Design review of a minibinder against a DUF559 domain-containing protein

The target was a DUF559 domain-containing protein from unclassified Planctomycetota, possibly a single domain of the full protein.

Target sequence: MIKLLEQYLGSINESIYNKKRPRAEGTELITSVIQTFAKENQFGFEREVFLGLTRKTNDYKGLIDIIIIKPDGTRYAIEIDSSNKKWSLEKLIHAHNIGYVPVWIRWHTKIKIEIPKHINLINLIKGK

Starting binder, 64 residues: SAKRRAAELLAELERDMSPEQFSAMRKRVAEREKIFAKHKDLSEADRLLILLMFARIRFNAQNQ

Here is the predicted structure of the unmutated complex.
Amino acid sequence: MIKLLEQYLGSINESIYNKKRPRAEGTELITSVIQTFAKENQFGFEREVFLGLTRKTNDYKGLIDIIIIKPDGTRYAIEIDSSNKKWSLEKLIHAHNIGYVPVWIRWHTKIKIEIPKHINLINLIKGK
Amino acid sequence: SAKRRAAELLAELERDMSPEQFSAMRKRVAEREKIFAKHKDLSEADRLLILLMFARIRFNAQNQ
């Protein structure tokens, strides 16, 4: 699943770095690719899913950007970030602890924080 | 350009796929265009090229 998804995301690498594009629109383009990928493989696809983690500082529900569900029941929790958001990693750690395969899709800015064990990285950051 | 690259990839897929596979792929591409229509910075040629690249990836994965 993850290797094939990474190939799909590679198809839009030039498009997401269009300087005329706001970063939020790049995230939406990545989301559209994942939606298409799920549709082609008959995977379940859900957006903005609460997995039970509430942020202690403000009681906001932690929403996972995308959930993919394979026919065999395997569930993936995907976060898409253009920056080093520790909160996204906390949500992915929680997802892992309750049986999801955690995936972090990074683009735009360099990774400057430690990536927890078991989190699968799809790195779309241009350059090295 | 995206238009030229899409035309080249489309011709390549037509050579490599059976007529039935190619026809099914064309229908899927047309249906999935709607997913990408909201991205105003993408031309029709950009959207087609992206979807054809997906079709190539899928076809290669099925035939390895």
């Amino acid at each position: 699943m993850i290797k094939l998804l990474e190939q799909y995301l590679g198809s839009i690498n030039e498009s997401i770095y269009n300087k005329k594009r706001p970063r939020a629109e790049g995230t939406e383009l990545i989301t559209s690719v994942i939606q298409t990928f799920a549709k082609e493989n008959q995977f379940g696809f859900e957006r903005e899913v609460f997995l039970g983690l509430t942020r202690k500082t403000n009681d906001y529900k932690g929403l996972i950007d995308i959930i993919i569900i394979k026919p065999d029941g395997t569930r993936y929790a995907i976060e898409i970030d253009s920056s080093n958001k520790k909160w996204s990693l906390e949500k992915l750690i929680h997802a892992h602890n309750i049986g999801y395969v955690p995936v972090w899709i990074r683009w735009h800015t360099k990774i400057k924080i430690e990536i927890p064990k078991h989190i699968n990285l799809i790195n779309l950051i241009k350059g090295k | 350009s995206a238009k030229r690259r899409a035309a080249e990839l489309l011709a390549e897929l037509e050579r490599d796929m059976s007529p039935e596979q190619f026809s099914a792929m064309r229908k899927r591409v047309a249906e999935r265009e709607k997913i990408f229509a909201k991205h105003k910075d993408l031309s029709e040629a950009d959207r087609l090229l992206i979807l054809l690249m997906f079709a190539r990836i899928r076809f290669n994965a099925q035939n390895q």

The site lay mainly on two helical stretches of the target, L4 to S15 and E25 to E40. Y8, I12, L29, V33 and T36 offered nonpolar surface, bordered by charged residues including E14, R21, E28, K39 and E40. The binder met it chiefly with its second and third helices and the loop between them. All structures and binding outcomes here were computational predictions, and none came from an assay.

Each trial mutated the parent sequence, meaning the best design up to that point, and was compared with it.

Trial 1 combined L42→D in the binder's loop, where leucine grazed target R21 and L29, with R58→N in helix 3, where arginine lay against target E40 and hydrogen-bonded to its backbone. Introducing the pair greatly decreased predicted affinity. D42 hydrogen-bonded to target S15 and displaced binder D41 as the salt-bridge partner of target R21, while N58 bonded to target Y8. The new polar contacts apparently did not repay those surrendered.

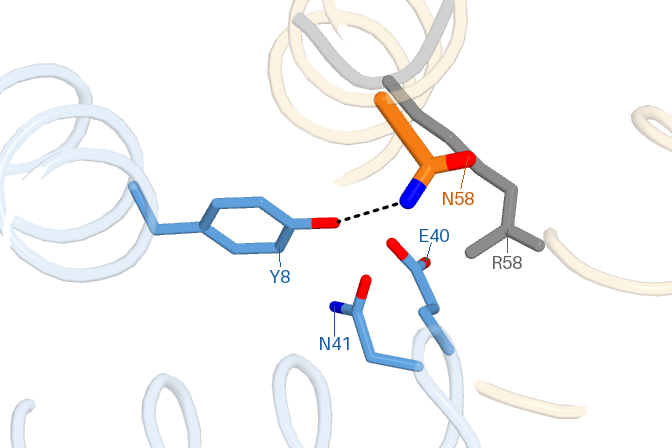
Binder R58→N near target Y8, E40 and N41, with the old side chain gray, the new one orange and target residues blue. Dashes in these pictures mark polar contacts in a single prediction; the text counts only contacts that most of the models share.

Trial 2 made F54→N in helix 3, where phenylalanine rested against target Y8, V33 and T36. Modelled binding got far worse, and no reliable bound arrangement emerged. A small polar amide was probably a poor cover for this largely nonpolar patch.

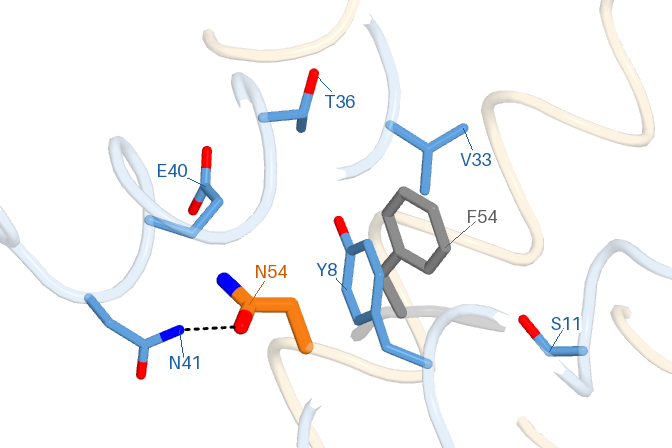
Binder F54→N near target Y8, S11, V33 and T36.

Trial 3 paired F36→Q in helix 2 with F54→I. F36 had contacted target L29, S32 and V33, and F54 target Y8, V33 and T36. With both mutations, engagement was predicted to be severely impaired. The binder could not be placed with confidence. Lost nonpolar packing was a plausible cause, though this trial could not apportion it between the mutations.

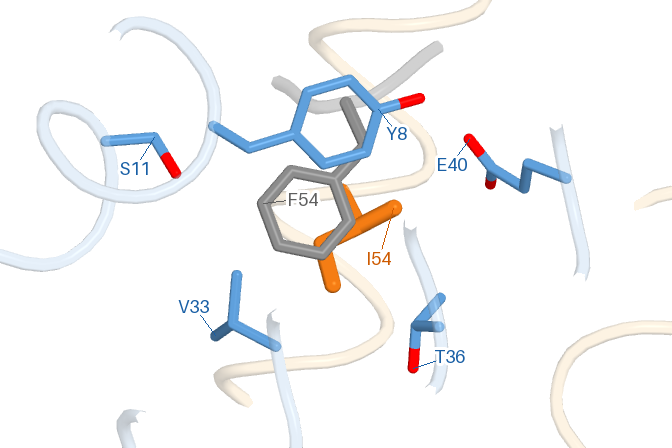
Binder F54→I near target Y8, S11, V33 and T36.

Trial 4 tested I35→E in helix 2 and I57→M in helix 3. I35 had touched target S32, Q35 and T36, and I57 target Q7 and Y8. These mutations sharply decreased computed affinity. M57 kept the same partners, whereas E35 exchanged its packing for a salt bridge to target K39. Binder K38 also lost its bridge to target E28. An exposed charge pair may have been a poor substitute for close packing.

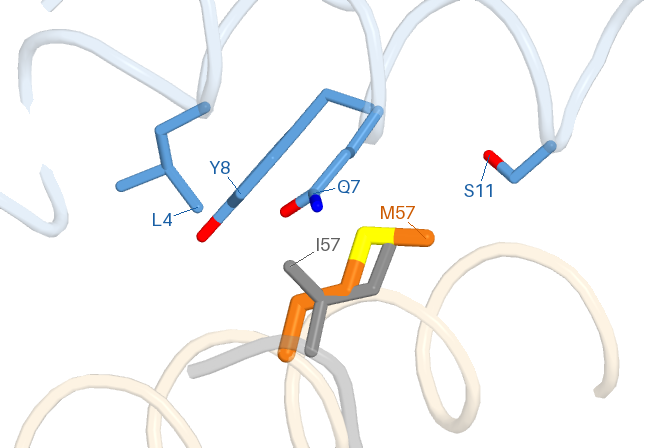
Binder I57→M near target L4, Q7, Y8 and S11.

Trial 5 combined F36→L, at the contact with target L29, S32 and V33, and D46→Y, at a helix 3 position with no stable partner. Predicted binding got worse. Y46 packed against and hydrogen-bonded to target S15, but L36 only brushed target L29 and S32 and missed V33. Leucine may have been too small to replace the ring.

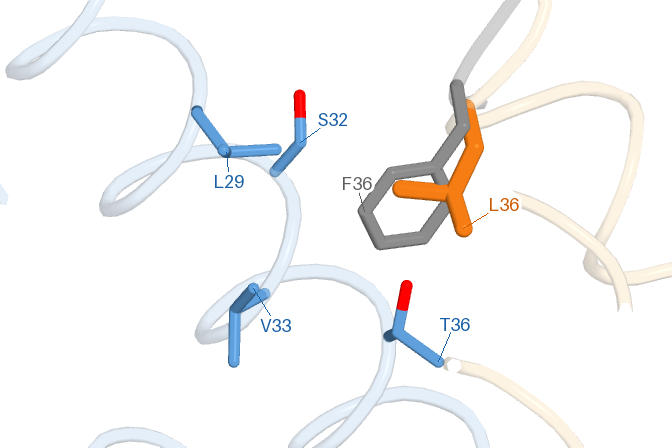
Binder F36→L near target L29, S32, V33 and T36.

Trial 6 made L42→E alone, replacing the loop leucine that lightly touched target R21 and L29. The binder's engagement was predicted to be impaired. Like aspartate earlier, E42 bonded to target S15 and took target R21 from binder D41, and binder R58 stopped packing against target E40. A second acid in this loop seemed merely to compete for an arginine that was already paired.

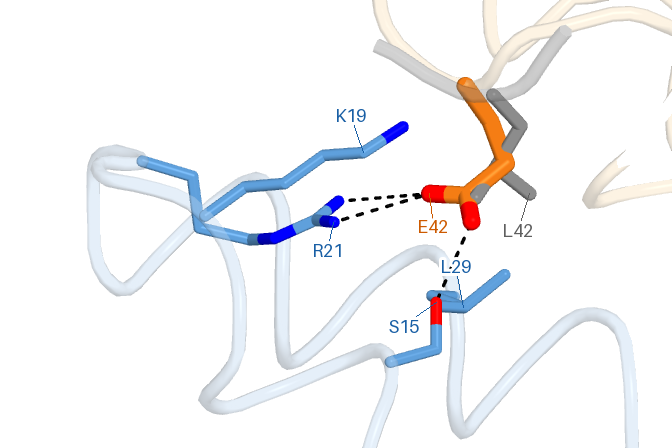
Binder L42→E near target S15, K19, R21 and L29.

Trial 7 introduced F36→N and F54→Q, replacing rings that together covered target Y8, L29, S32, V33 and T36. The mutations greatly decreased predicted affinity. No dependable complex was obtained, consistent with the cost of burying amides against a surface with few groups to satisfy them.

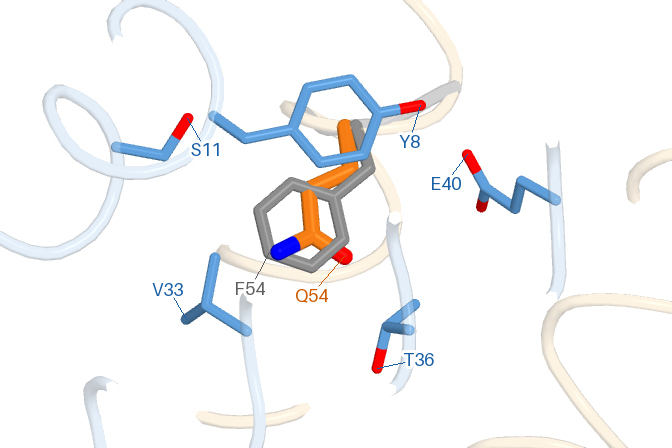
Binder F54→Q, overlaid on the parent's pose, near target Y8, V33 and T36.

Trial 8 changed helix 3 with I50→V and I57→Y. I50 had rested on target I12, and I57 on target Q7 and Y8. Computed binding got much worse. Both new residues kept those partners, and binder I35 added a contact with target K39, so the contacts did not explain the loss.

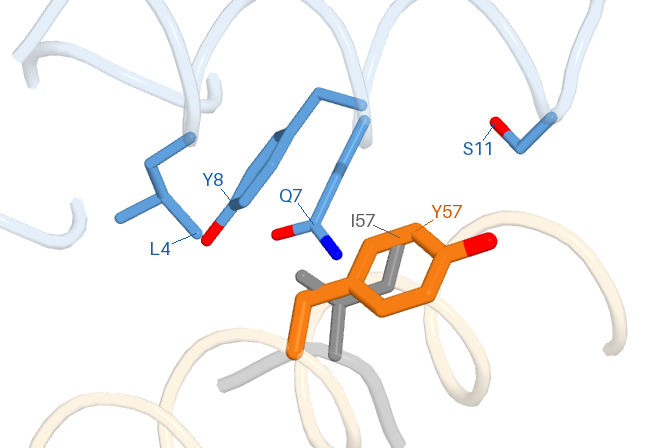
Binder I57→Y near target L4, Q7, Y8 and S11.

Trial 9 joined F36→S, opposite target L29, S32 and V33, with D41→T in the loop. D41 had formed a salt bridge with target R21 while sitting near the like charge of target E25. Engagement was predicted to be badly impaired, and the binding mode became uncertain. Removing both a large nonpolar side chain and a salt bridge probably outweighed any relief from repulsion.

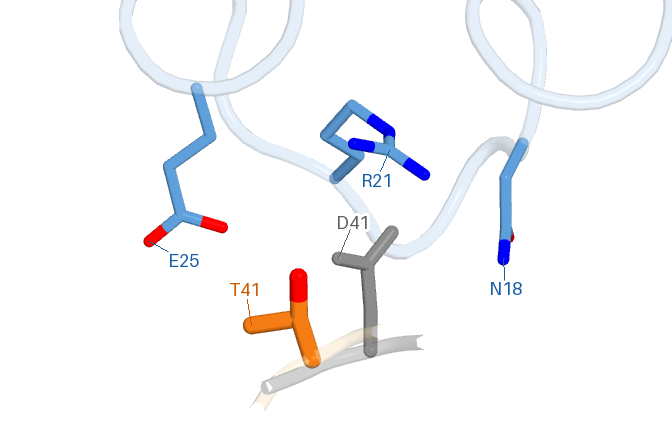
Binder D41→T, overlaid on the parent's pose, near target N18, R21 and E25.

Trial 10 tested I35→H, where isoleucine met target S32, Q35 and T36, and F54→W, where phenylalanine met target Y8, V33 and T36. Introducing them steeply decreased modelled affinity. There was no trustworthy placement to inspect. Tryptophan may have been too bulky, histidine too polar, or both.

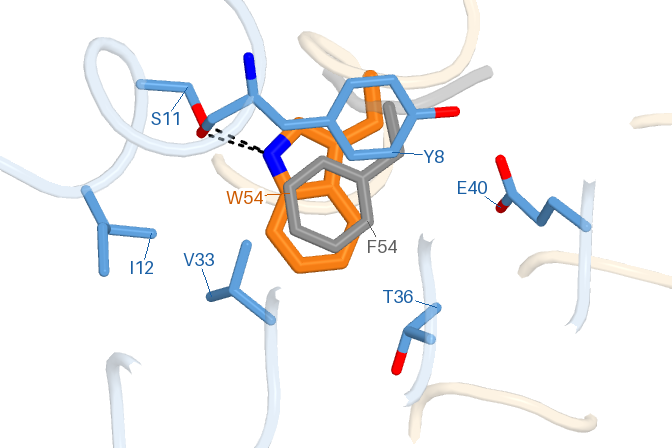
Binder F54→W near target Y8, I12, V33 and T36.

Trial 11 combined H39→Y in the loop with I57→L. H39 had packed against target E28, L29 and S32 and hydrogen-bonded to S32, while I57 touched target Q7 and Y8. Predicted binding got worse. Those contacts all survived, and Y39 added hydrogen bonds to the target backbone at E28 and L29, leaving no evident reason for the decline.

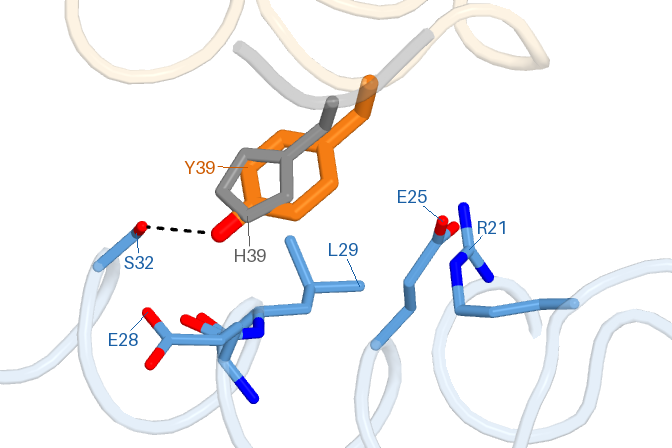
Binder H39→Y near target E25, E28, L29 and S32.

Trial 12 made F54→L and I57→L, at helix 3 positions that together contacted target Q7, Y8, V33 and T36. With the two leucines, modelled engagement was impaired. Each retained its predecessor's partners. Binder I50 gained packing with target S15, and binder R58 lost packing with target E40. Since the side chains stayed nonpolar, shape probably mattered at one or both positions.

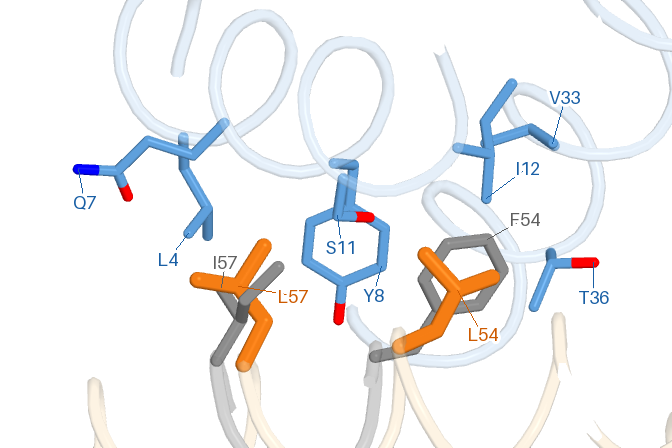
Binder F54→L and I57→L near target Q7, Y8, V33 and T36.

Trial 13, still built on the starting binder, paired Q21→E in helix 2 with M53→K in helix 3. Q21 had no lasting target contact, and M53 lay against target S11. Introducing the pair increased predicted affinity, and the variant became the parent sequence. Binder E21 found no partner, and K53 kept the contact with target S11. Lysine may have suited the nearby acidic target E14, although no salt bridge appeared in this model.

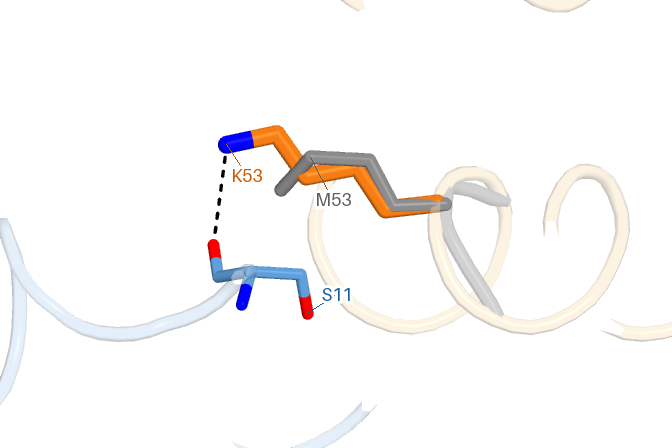
Binder M53→K near target S11.

Trial 14 changed the binder's own E14 in helix 1 with E14→R and restored its glutamine with E21→Q. Neither glutamate had steadily touched the target. Computed binding stayed about where it was, and the parent sequence was retained. Neither replacement made a lasting contact. This suggested that K53 accounted for the preceding gain, unless the two new mutations offset each other.

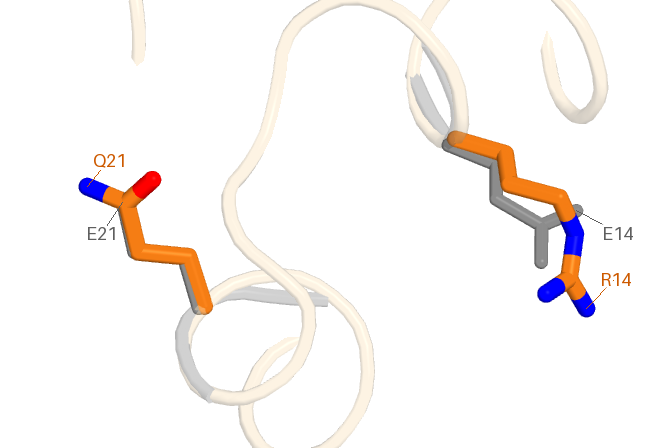
Binder E14→R and E21→Q, with no target residue close enough to be drawn.

Trial 15 made F54→I alone, at the contact with target Y8, V33 and T36. Engagement was predicted to be enhanced, and the mutation was carried forward. I54 packed against target Y8, S11 and T36, while binder R28, R32 and R58 each gained a salt bridge to target E40. The compact, beta-branched side chain may have let the helices settle closer to that glutamate. In hindsight F36→Q was the likelier problem in trial 3, although the parent sequence differed.

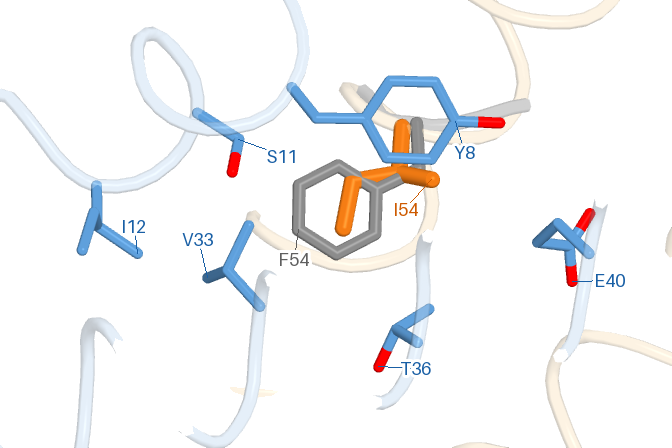
Binder F54→I near target Y8, S11, V33, T36 and E40.

Trial 16 combined R32→H in helix 2 with D46→E. R32 had lain along target T36 and K39 and formed a salt bridge with E40, whereas D46 had no stable partner. The mutations increased computed affinity, and both entered the parent sequence. H32 packed against all three target residues and hydrogen-bonded to E40, while binder E46 remained unengaged. Binder K53 gained a salt bridge to target E14, though target E40 lost its bridge to binder R28 and its backbone bond to binder R58. Histidine's fit and the new bridge may both have helped, but neither mutation was tested alone.

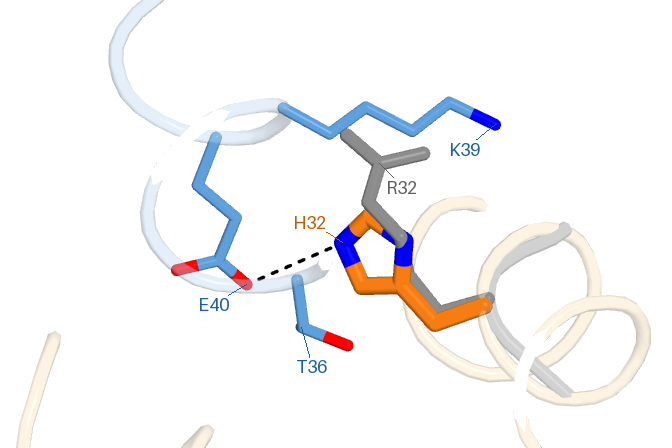
Binder R32→H near target T36, K39 and E40.

Trial 17 made R28→E and E31→N in helix 2, where R28 skimmed target E40 and E31 skimmed target K39. Predicted binding got worse. N31 hydrogen-bonded to target K39, and binder E28 had no steady partner. Reversing one charge and removing the other probably weakened longer-range attraction to this edge of the site.

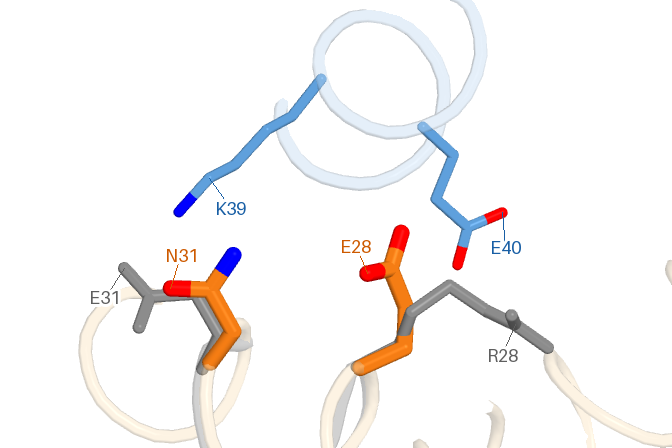
Binder E31→N and R28→E near target K39 and E40.

Trial 18 paired E31→F, at the glancing contact with target K39, and I54→Y, where isoleucine now rested on target Y8 and T36. Engagement was predicted to be severely impaired. F31 made no lasting contact, and Y54 spread across target Y8, S11, V33 and T36. Binder H32 lost its hydrogen bond to target E40, binder L42 its packing with target L29, and binder K53 its bridge to target E14. The larger ring may have shifted the binder at the expense of these contacts.

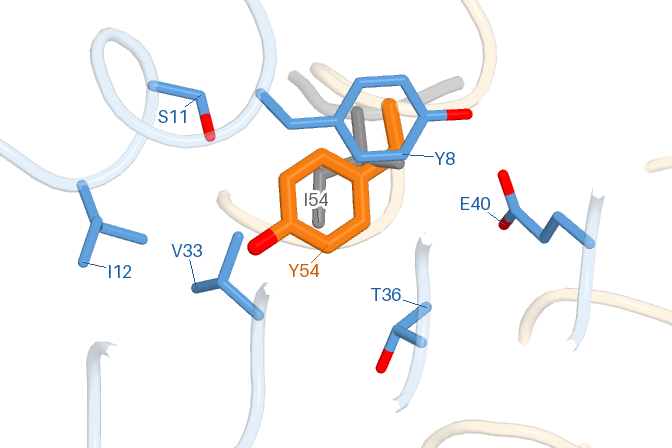
Binder I54→Y near target Y8, S11, V33 and T36.

The best design came from trial 16. It carried Q21→E, R32→H, D46→E, M53→K and F54→I, had a confidently modelled interface, and was predicted to bind far better than the starting binder.

Final binder sequence: SAKRRAAELLAELERDMSPEEFSAMRKRVAEHEKIFAKHKDLSEAERLLILLKIARIRFNAQNQ

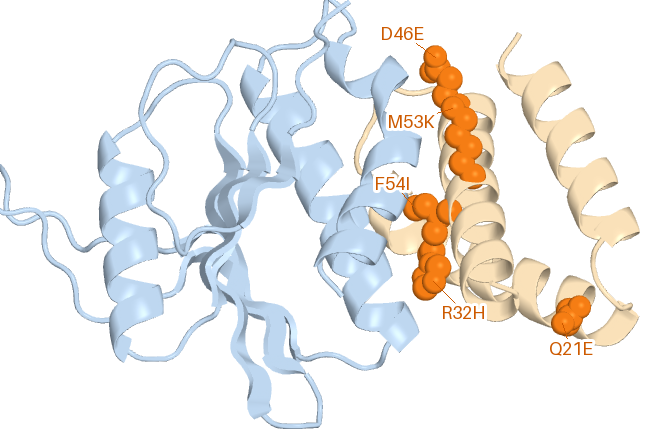
The final complex, with the target pale blue, the binder pale orange and side chains that differ from the start as orange spheres.

The predictions favored a closely fitted nonpolar center, with binder F36 on target L29, S32 and V33, and binder I54 on target Y8 and T36. Isoleucines at binder positions 35, 50 and 57 extended it over target S32, Q35, I12, Q7 and Y8. Around that center they favored complementary polar side chains: binder R5 and K53 toward target E14, binder H32 and R58 toward target E40, and loop residues K38, H39 and D41 toward target E28, S32 and R21, respectively. Binder L42 added packing against target L29.

The predictions disfavored an acid at binder position 42 and asparagine at 54, where isoleucine surpassed the original phenylalanine. Paired mutations, which gave less certain evidence, also argued against glutamine, leucine or larger rings at 54, against replacing binder F36, I35 or I57, and against disturbing the charges of binder R28 and E31. Added hydrogen bonds or salt bridges often accompanied weaker predicted binding, and the favored designs kept the center nonpolar while refining its shape and the polar rim.